# Mutating a nanobody against a bacterial DUF4242 protein

The target is a bacterial DUF4242 domain-containing protein, or one domain of it: MPRYLIERDLPGAANLTTEDLAKIARTSNDAVASLGVPYTWVTSYVAGDKIYCVHEAQDAETIREHARRGGFPCTLVAEVTNEFGPQTADLMPAR

The starting nanobody, numbered sequentially rather than by an antibody scheme: EVQLVESGGGLVQPGRSLTLSCAASGFTVSKSTVGWYRQAPGKQRELVAAIFSKITNYADSVKGRFTISRDNAKNSIYLQMNSLRPEDTALYYCAKISETVLFWPRAEDADYWGQGTQVTVSS

Folding the sequences together gives this model.
Amino acid sequence: MPRYLIERDLPGAANLTTEDLAKIARTSNDAVASLGVPYTWVTSYVAGDKIYCVHEAQDAETIREHARRGGFPCTLVAEVTNEFGPQTADLMPAR
Amino acid sequence: EVQLVESGGGLVQPGRSLTLSCAASGFTVSKSTVGWYRQAPGKQRELVAAIFSKITNYADSVKGRFTISRDNAKNSIYLQMNSLRPEDTALYYCAKISETVLFWPRAEDADYWGQGTQVTVSS
């Protein structure tokens, strides 16, 4: 299933408490369950006035429908076409 | 029983300010998403502003002019409306939002509505 990176603009997000995040997570989980299609919420990061989410779904419209159901902003929805890290250097030895 | 009572509407001139109040009972405003909506004649009810915790959201048409706030001790929410324009003329409603929606509720996401308070901006 395609993986998506979602940017959510939420002024004040840095001040969200653990209790707030728990309610956000419950709302997200309920929205996922309501979709009736395969959908995975992988993880989310609160960074400044934004939340960055990683979800997996069939297409970007499913990502946007999840957001509509939970009342979550969607500033950007981008398909993840590749992932790499420090170990990626070892997969293609220098020549 | 959940009740929401709006007040503070009236007739004002363009460029002036007005503060709407919403007294809530039957639930704790600090633990819910609550919001202000408005309905102009011949138009659908639209979100003006919503608040959950310390997160506030505004319709683009009111950003920079309107401010939503909350007083937890009075269990009330407010809408400060500055630089009013004739197109802000509408019936304004306070709403308690379904527990299933947080930051940007649609009108269909509201579980309870007040009766509304009229704001008229006349040039």
């Amino acid at each position: 299933m395609p993986r998506y990176l979602i940017e959510r603009d939420l002024p004040g997000a840095a001040n969200l408490t653990t209790e707030d995040l728990a309610k956000i997570a419950r709302t997200s989980n309920d929205a996922v369950a309501s979709l009736g299609v395969p959908y995975t919420w992988v993880t989310s990061y609160v960074a400044g006035d934004k939340i960055y989410c990683v979800h997996e779904a069939q297409d970007a419209e499913t990502i946007r429908e999840h957001a509509r159901r939970g009342g979550f902003p969607c500033t950007l929805v981008a398909e993840v076409t590749n992932e790499f890290g420090p170990q990626t250097a070892d997969l293609m030895p220098a020549r | 029983e959940v009740q929401l009572v709006e007040s503070g509407g009236g007739l004002v001139q363009p460029g002036r300010s007005l503060t709407l109040s919403c007294a809530a009972s039957g639930f704790t405003v600090s633990k819910s998403t609550v919001g202000w909506y408005r309905q102009a004649p011949g138009k659908q009810r639209e979100l003006v502003a919503a608040i959950f915790s310390k997160i506030t959201n505004y319709a683009d048409s009111v950003k920079g002019r309107f401010t939503i706030s909350r007083d937890n001790a009075k269990n009330s929410i407010y809408l400060q409306m500055n630089s009013l324009r004739p197109e802000d003329t509408a019936l304004y409603y306070c709403a308690k939002i379904s527990e299933t929606v947080l930051f940007w509720p649609r009108a269909e996401d509201a579980d309870y509505w007040g009766q509304g308070t009229q704001v008229t901006v006349s040039s």

Every structure and binding outcome here is computed, not measured.

## 1. W to Y at position 104

The binder's W104, in CDR3, shares a backbone hydrogen bond with target G71. Would changing it to Y count as affinity maturation?

Prediction: Yes, modelled affinity improves.

Y104 keeps that bond and also rests against target P73, suggesting that the smaller ring fits better beside the proline. This mutant becomes the incumbent, the design that new mutants build on and are compared with.

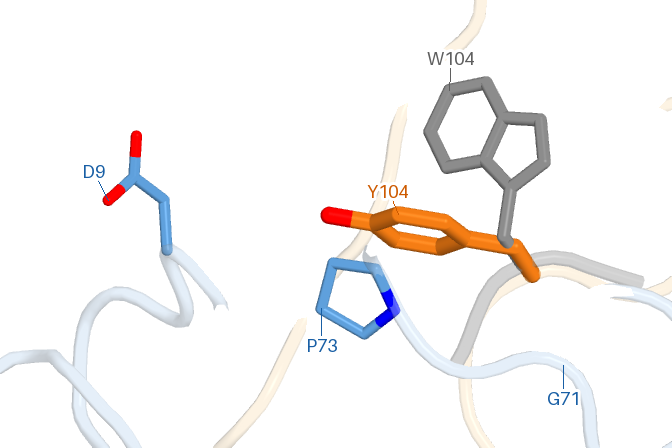
W to Y at position 104, with the old side chain gray, the new one orange, and target D9, G71 and P73 blue. Each close-up shows one of several predicted models, with close polar atoms joined by dashes; only those that persist from model to model count as bonds in the text.

## 2. T to E at position 100

T100, in CDR3, only grazes target T27, R69 and G70. With E here, how well does the nanobody bind?

Prediction: Probably about as well as before.

E100 stays just as peripheral, forming no salt bridge with target R69, while binder F52 loses its packing against target D20. The incumbent stays.

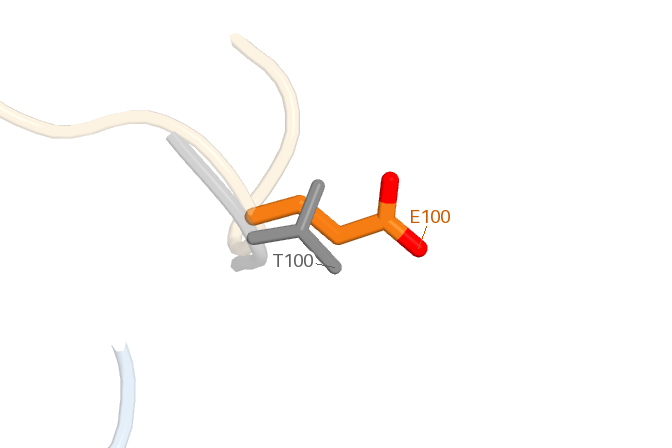
T to E at binder position 100.

## 3. K to Y at position 31

K31, in CDR1, brushes target E19 and K23. Does the binder attach better with Y in its place?

Prediction: No, it is expected to attach about as before.

Y31 merely skims target K23, so the ring apparently finds little to cover. The mutation is dropped.

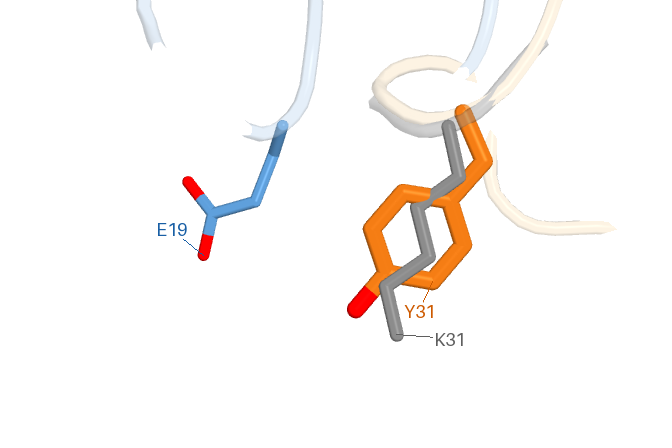
K to Y at position 31, beside target E19.

## 4. F to W at position 52

F52, in CDR2, lies against D20 and K23 on a target helix. Is changing it to W enhancing, neutral or detrimental?

Prediction: Enhancing for computed affinity.

W52 keeps both contacts and reaches target I24. Binder K54 gains packing on target N15 and a salt bridge to target D20, while binder E99 gains a backbone hydrogen bond to target K23. The larger ring plausibly covers more hydrophobic surface and settles its neighbours. This is the new incumbent.

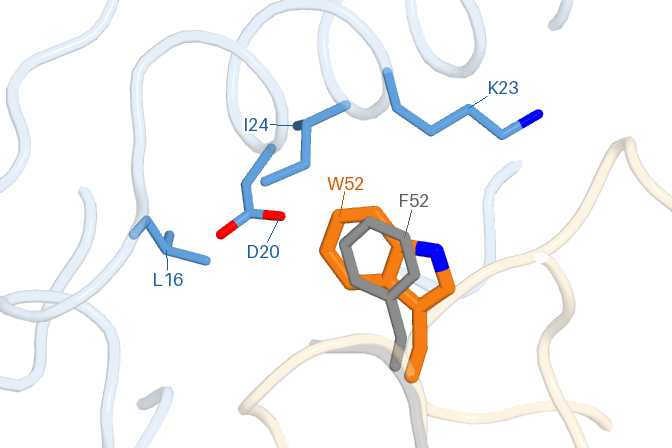
F to W at position 52, with target L16, D20, K23 and I24.

## 5. T to N at position 100

Binder T100 still makes only glancing contact with target T27, R69 and G70. Does N leave affinity intact?

Prediction: Yes, modelled affinity is about unchanged.

N100 makes the same faint contacts, as might be expected at the edge of an interface. The incumbent keeps T.

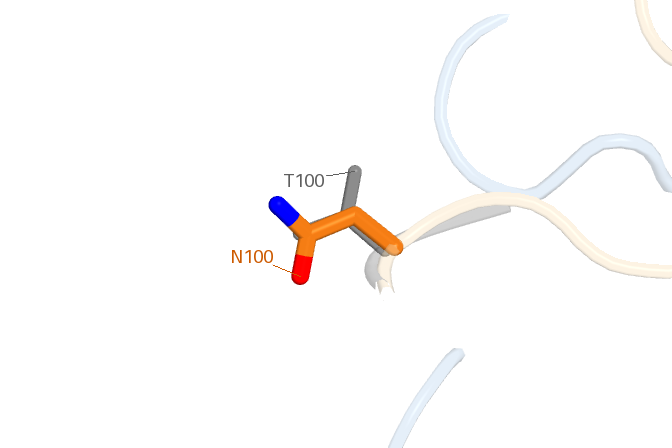
T to N at binder position 100.

## 6. N to R at position 57

N57, in CDR2, lightly touches target L10. Is the R mutant worse at binding than the incumbent?

Prediction: Yes, it is predicted to be worse.

R57 finds no lasting target contact. A long, charged side chain may be a poor neighbour for leucine, though so faint a contact explains little. N57 stays.

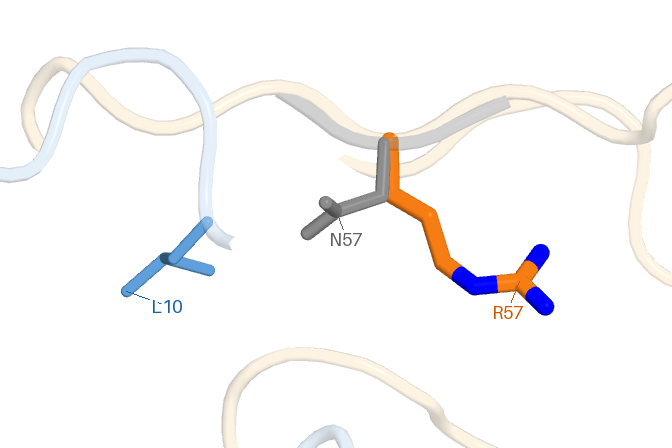
N to R at position 57, near target L10.

## 7. S to R at position 53

S53, in CDR2, hydrogen-bonds to target D20. Would R be an affinity-maturing change?

Prediction: No, computed affinity stays flat.

R53 forms salt bridges with target E19 and D20, but binder K54 loses its own bridge to D20 and its packing on target N15. The gains and losses seem to cancel, and the incumbent stands.

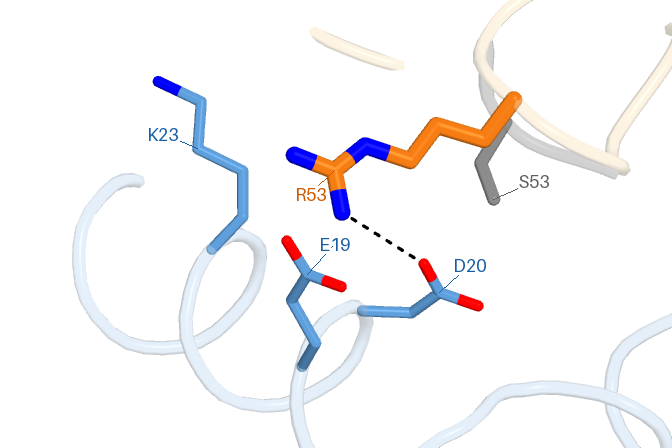
S to R at position 53, with target E19, D20 and K23.

## 8. S to N at position 53

Binder S53, the hydrogen-bond partner of target D20, now becomes N. How well does this mutant bind?

Prediction: Probably much like the incumbent.

N53 preserves the bond, and binder K54 adds one to the backbone of target N15. The amide seems simply to stand in for the hydroxyl, and S53 is retained.

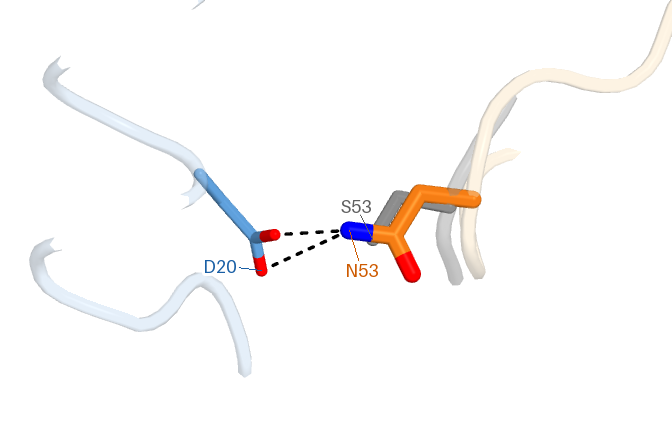
S to N at position 53, beside target D20.

## 9. S to R at position 53, I to L at 55, Y to V at 104

Binder S53 bonds to target D20, and I55 nestles against target L10, G12 and L16. Binder Y104 contacts target G71 and P73. Does the triple mutant attach better?

Prediction: No, it is expected to attach less well.

R53 forms a salt bridge with D20, while binder K54 again loses target N15 and D20. L55 no longer reaches L10. V104 keeps the backbone bond and lies against G71 and P73. Since R53 alone is neutral, the altered shape at 55 or the missing ring at 104 is the likelier cause. None is kept.

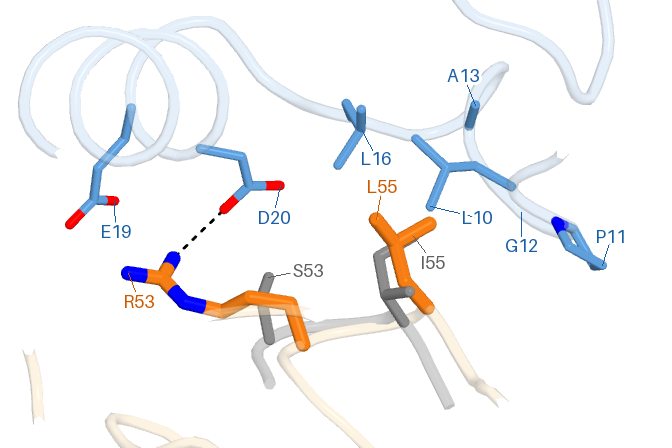
I to L at position 55 and S to R at 53, with target residues including L10, G12, L16 and D20.

## 10. S to H at position 53, Y to Q at 104, R to Y at 106

Binder S53 engages target D20, Y104 meets target G71 and P73, and R106 grazes target R68. Is mutating all three enhancing, neutral or detrimental?

Prediction: Strongly detrimental to modelled affinity.

H53 and Q104 keep their predecessors' hydrogen bonds, and Y106 leans on R68. Binder K54 loses target N15 and D20, but mutant 7 tolerates that, so the contacts do not explain so large a drop. The incumbent stays.

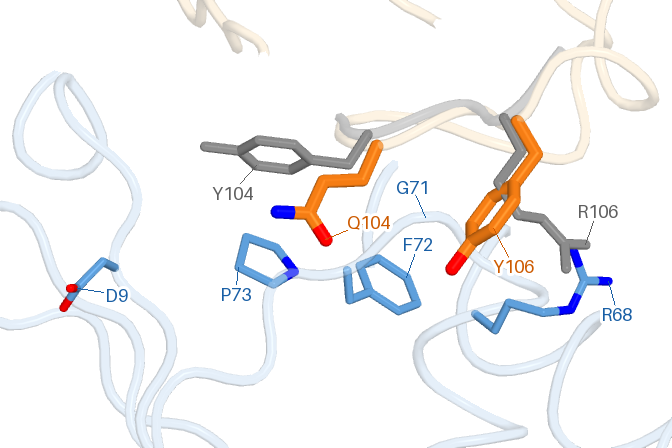
Y to Q at position 104 and R to Y at 106, with target D9, R68, G71, F72 and P73.

## 11. I to A at position 97, T to N at 100, A to V at 110

In CDR3, I97 and A110 have no persistent target contact, while T100 skims target T27, R69 and G70. Do these mutations leave affinity unchanged?

Prediction: No, computed affinity actually increases.

A97 and V110 remain off the interface, N100 also brushes target D30, and binder E99 loses its salt bridge to target K23. These contacts do not account for the gain. N100 alone is neutral, so the other mutations may help shape the loop. All three enter the incumbent.

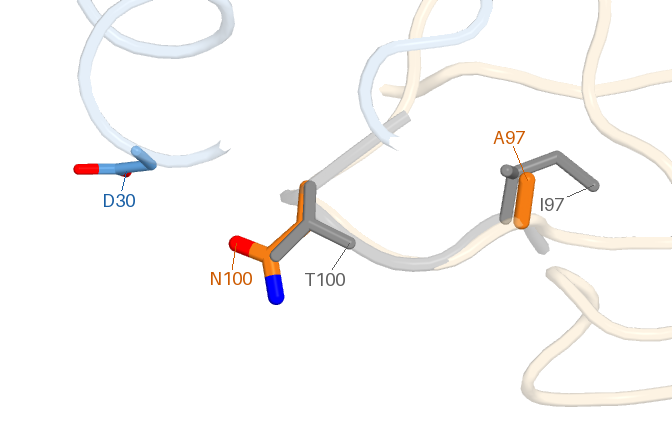
T to N at position 100 and I to A at 97, with target D30.

## 12. V to E at position 101

V101, in CDR3, sits against target G70. Does the E mutant bind worse than the incumbent?

Prediction: Yes, it is predicted to be far worse.

No reliable bound arrangement emerges, so its contacts cannot be read. Placing a charge in a snug spot against glycine may be too costly. V101 stays.

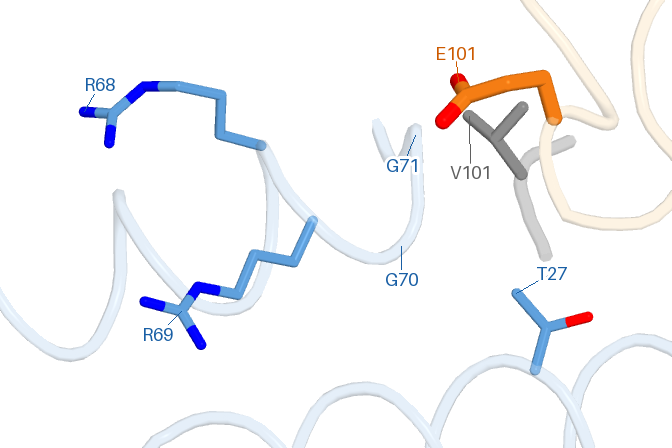
V to E at position 101, with target T27, R68, R69, G70 and G71.

## 13. T to A at position 56

T56, in CDR2, has no regular partner on the target. Would A mature affinity?

Prediction: No, expected affinity holds level.

A56 has no partner either, which probably explains the indifference. The incumbent is unchanged.

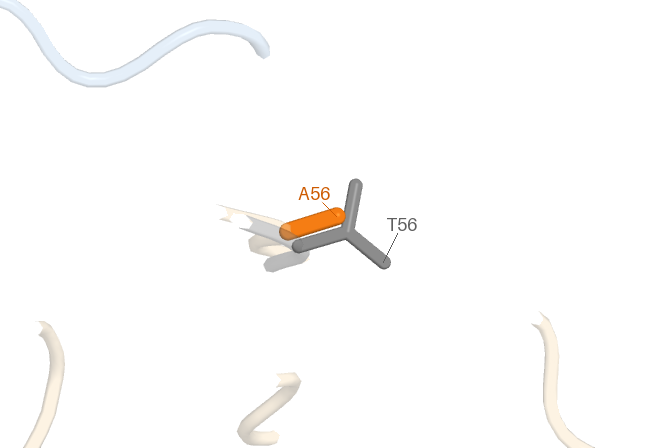
T to A at binder position 56.

## 14. D to A at position 111

D111, in CDR3, makes no sustained contact with the target. After a change to A, how well does the nanobody bind?

Prediction: Probably less well than before.

A111 is also off the interface, yet binder I55 loses its packing against target L10. The aspartate may support the binding loops indirectly, and it is retained.

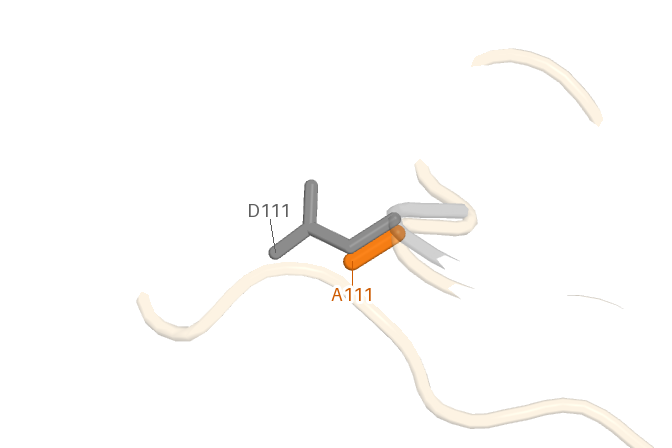
D to A at binder position 111.

## 15. K to S at position 31, T to A at 56, N to T at 57

In the incumbent, K31 and T56 lack stable target contacts, and N57 just reaches target L10. Does the binder attach better with all three mutated?

Prediction: Yes, it is expected to attach better.

S31 and A56 still have no firm partners and T57 only grazes L10, so the contacts offer no explanation. A56 alone is neutral, which points to S31, T57 or the combination. This mutant becomes the incumbent.

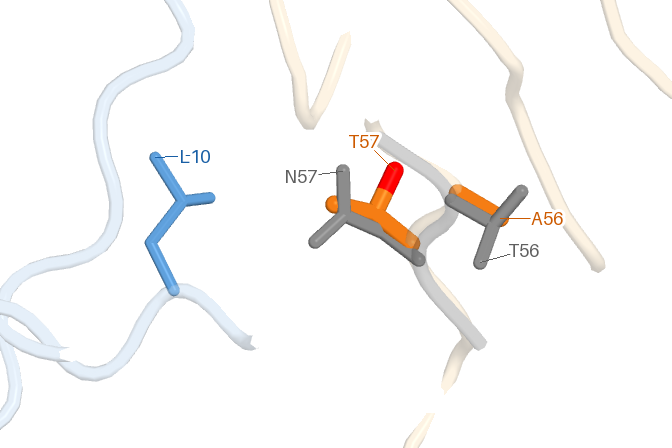
N to T at position 57 and T to A at 56, near target L10.

## 16. S to A at position 53, Y to R at 104, D to E at 109

Binder S53 bonds to target D20, Y104 rests on target G71 and P73, and D109 brushes target R68. Is this combination enhancing, neutral or detrimental?

Prediction: Detrimental, with a large fall in computed affinity.

A53 gives up the hydrogen bond, and binder K54 loses its salt bridge to D20. R104 keeps the backbone bond and the P73 contact but stops packing on G71, while E109 skims target R68 and R69. Depriving D20 of two polar partners may hurt, though no single mutation can be blamed. All are dropped.

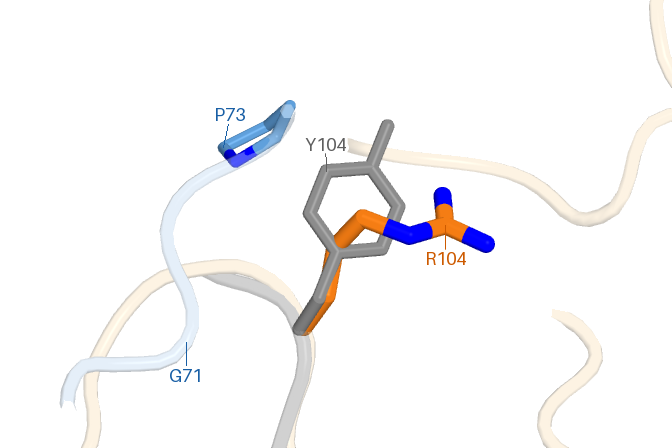
Y to R at position 104, with target G71 and P73.

## 17. E to T at position 99, V to L at 101, D to N at 109

Binder E99 makes a backbone hydrogen bond to target K23, V101 presses on target G70, and D109 grazes target R68. Does affinity survive these mutations intact?

Prediction: No, modelled affinity drops sharply.

The mutant has no dependable docked position. Mutant 12 also replaces V101 and fares similarly, hinting at a tight fit there, but the other two mutations may contribute. The incumbent stands.

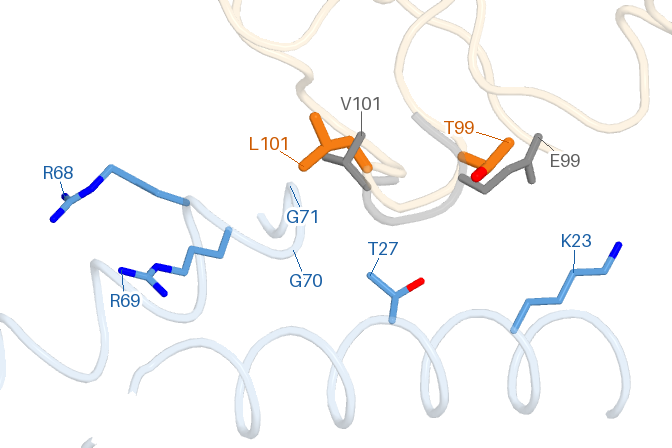
V to L at position 101 and E to T at 99, with target residues including K23, T27 and G70.

## What this target wants from a binder

The best design overall carries the mutations of mutants 1, 4, 11 and 15: EVQLVESGGGLVQPGRSLTLSCAASGFTVSSSTVGWYRQAPGKQRELVAAIWSKIATYADSVKGRFTISRDNAKNSIYLQMNSLRPEDTALYYCAKASENVLFYPRAEDVDYWGQGTQVTVSS

It is predicted to bind far better than the starting nanobody, and its interface is modelled with confidence.

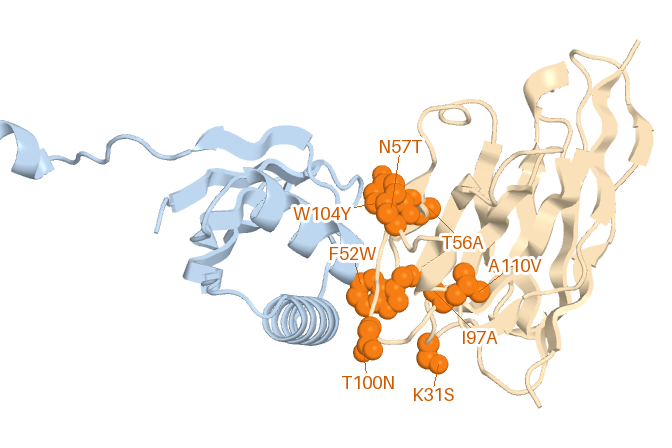
The whole final complex, with the target pale blue, the binder pale orange, and side chains that differ from the start as orange spheres.

In CDR2, the predictions favor a large aromatic W52 against target D20, K23 and I24, and a branched, hydrophobic I55 against target L10, G12 and L16. They also favor polar partners for target D20: a hydrogen-bond donor at binder position 53, where S, N and R perform alike, and a salt bridge, here from binder K54.

In CDR3, they favor keeping a hydrophobic stretch. Compact V101 sits on target G70, L102 on target K23, I24 and T27, and aromatic F103 on target L10, I24, F72 and P73. At position 104, Y is preferred to W beside target P73. Backbone hydrogen bonds from L102 and Y104 fasten the stretch to target G70 and G71. Binder K54, L102 and F103 are never mutated, so their importance is inferred from contacts alone.

The predictions argue against E at binder position 101, R at 57 and A at 111. Every combination that replaces Y104 also loses ground, although each carries other mutations. Extra polar contacts around position 53 bring no predicted gain, whereas two sets of mutations at or beyond the interface's edge do, so the residues surrounding the contact points deserve attention too.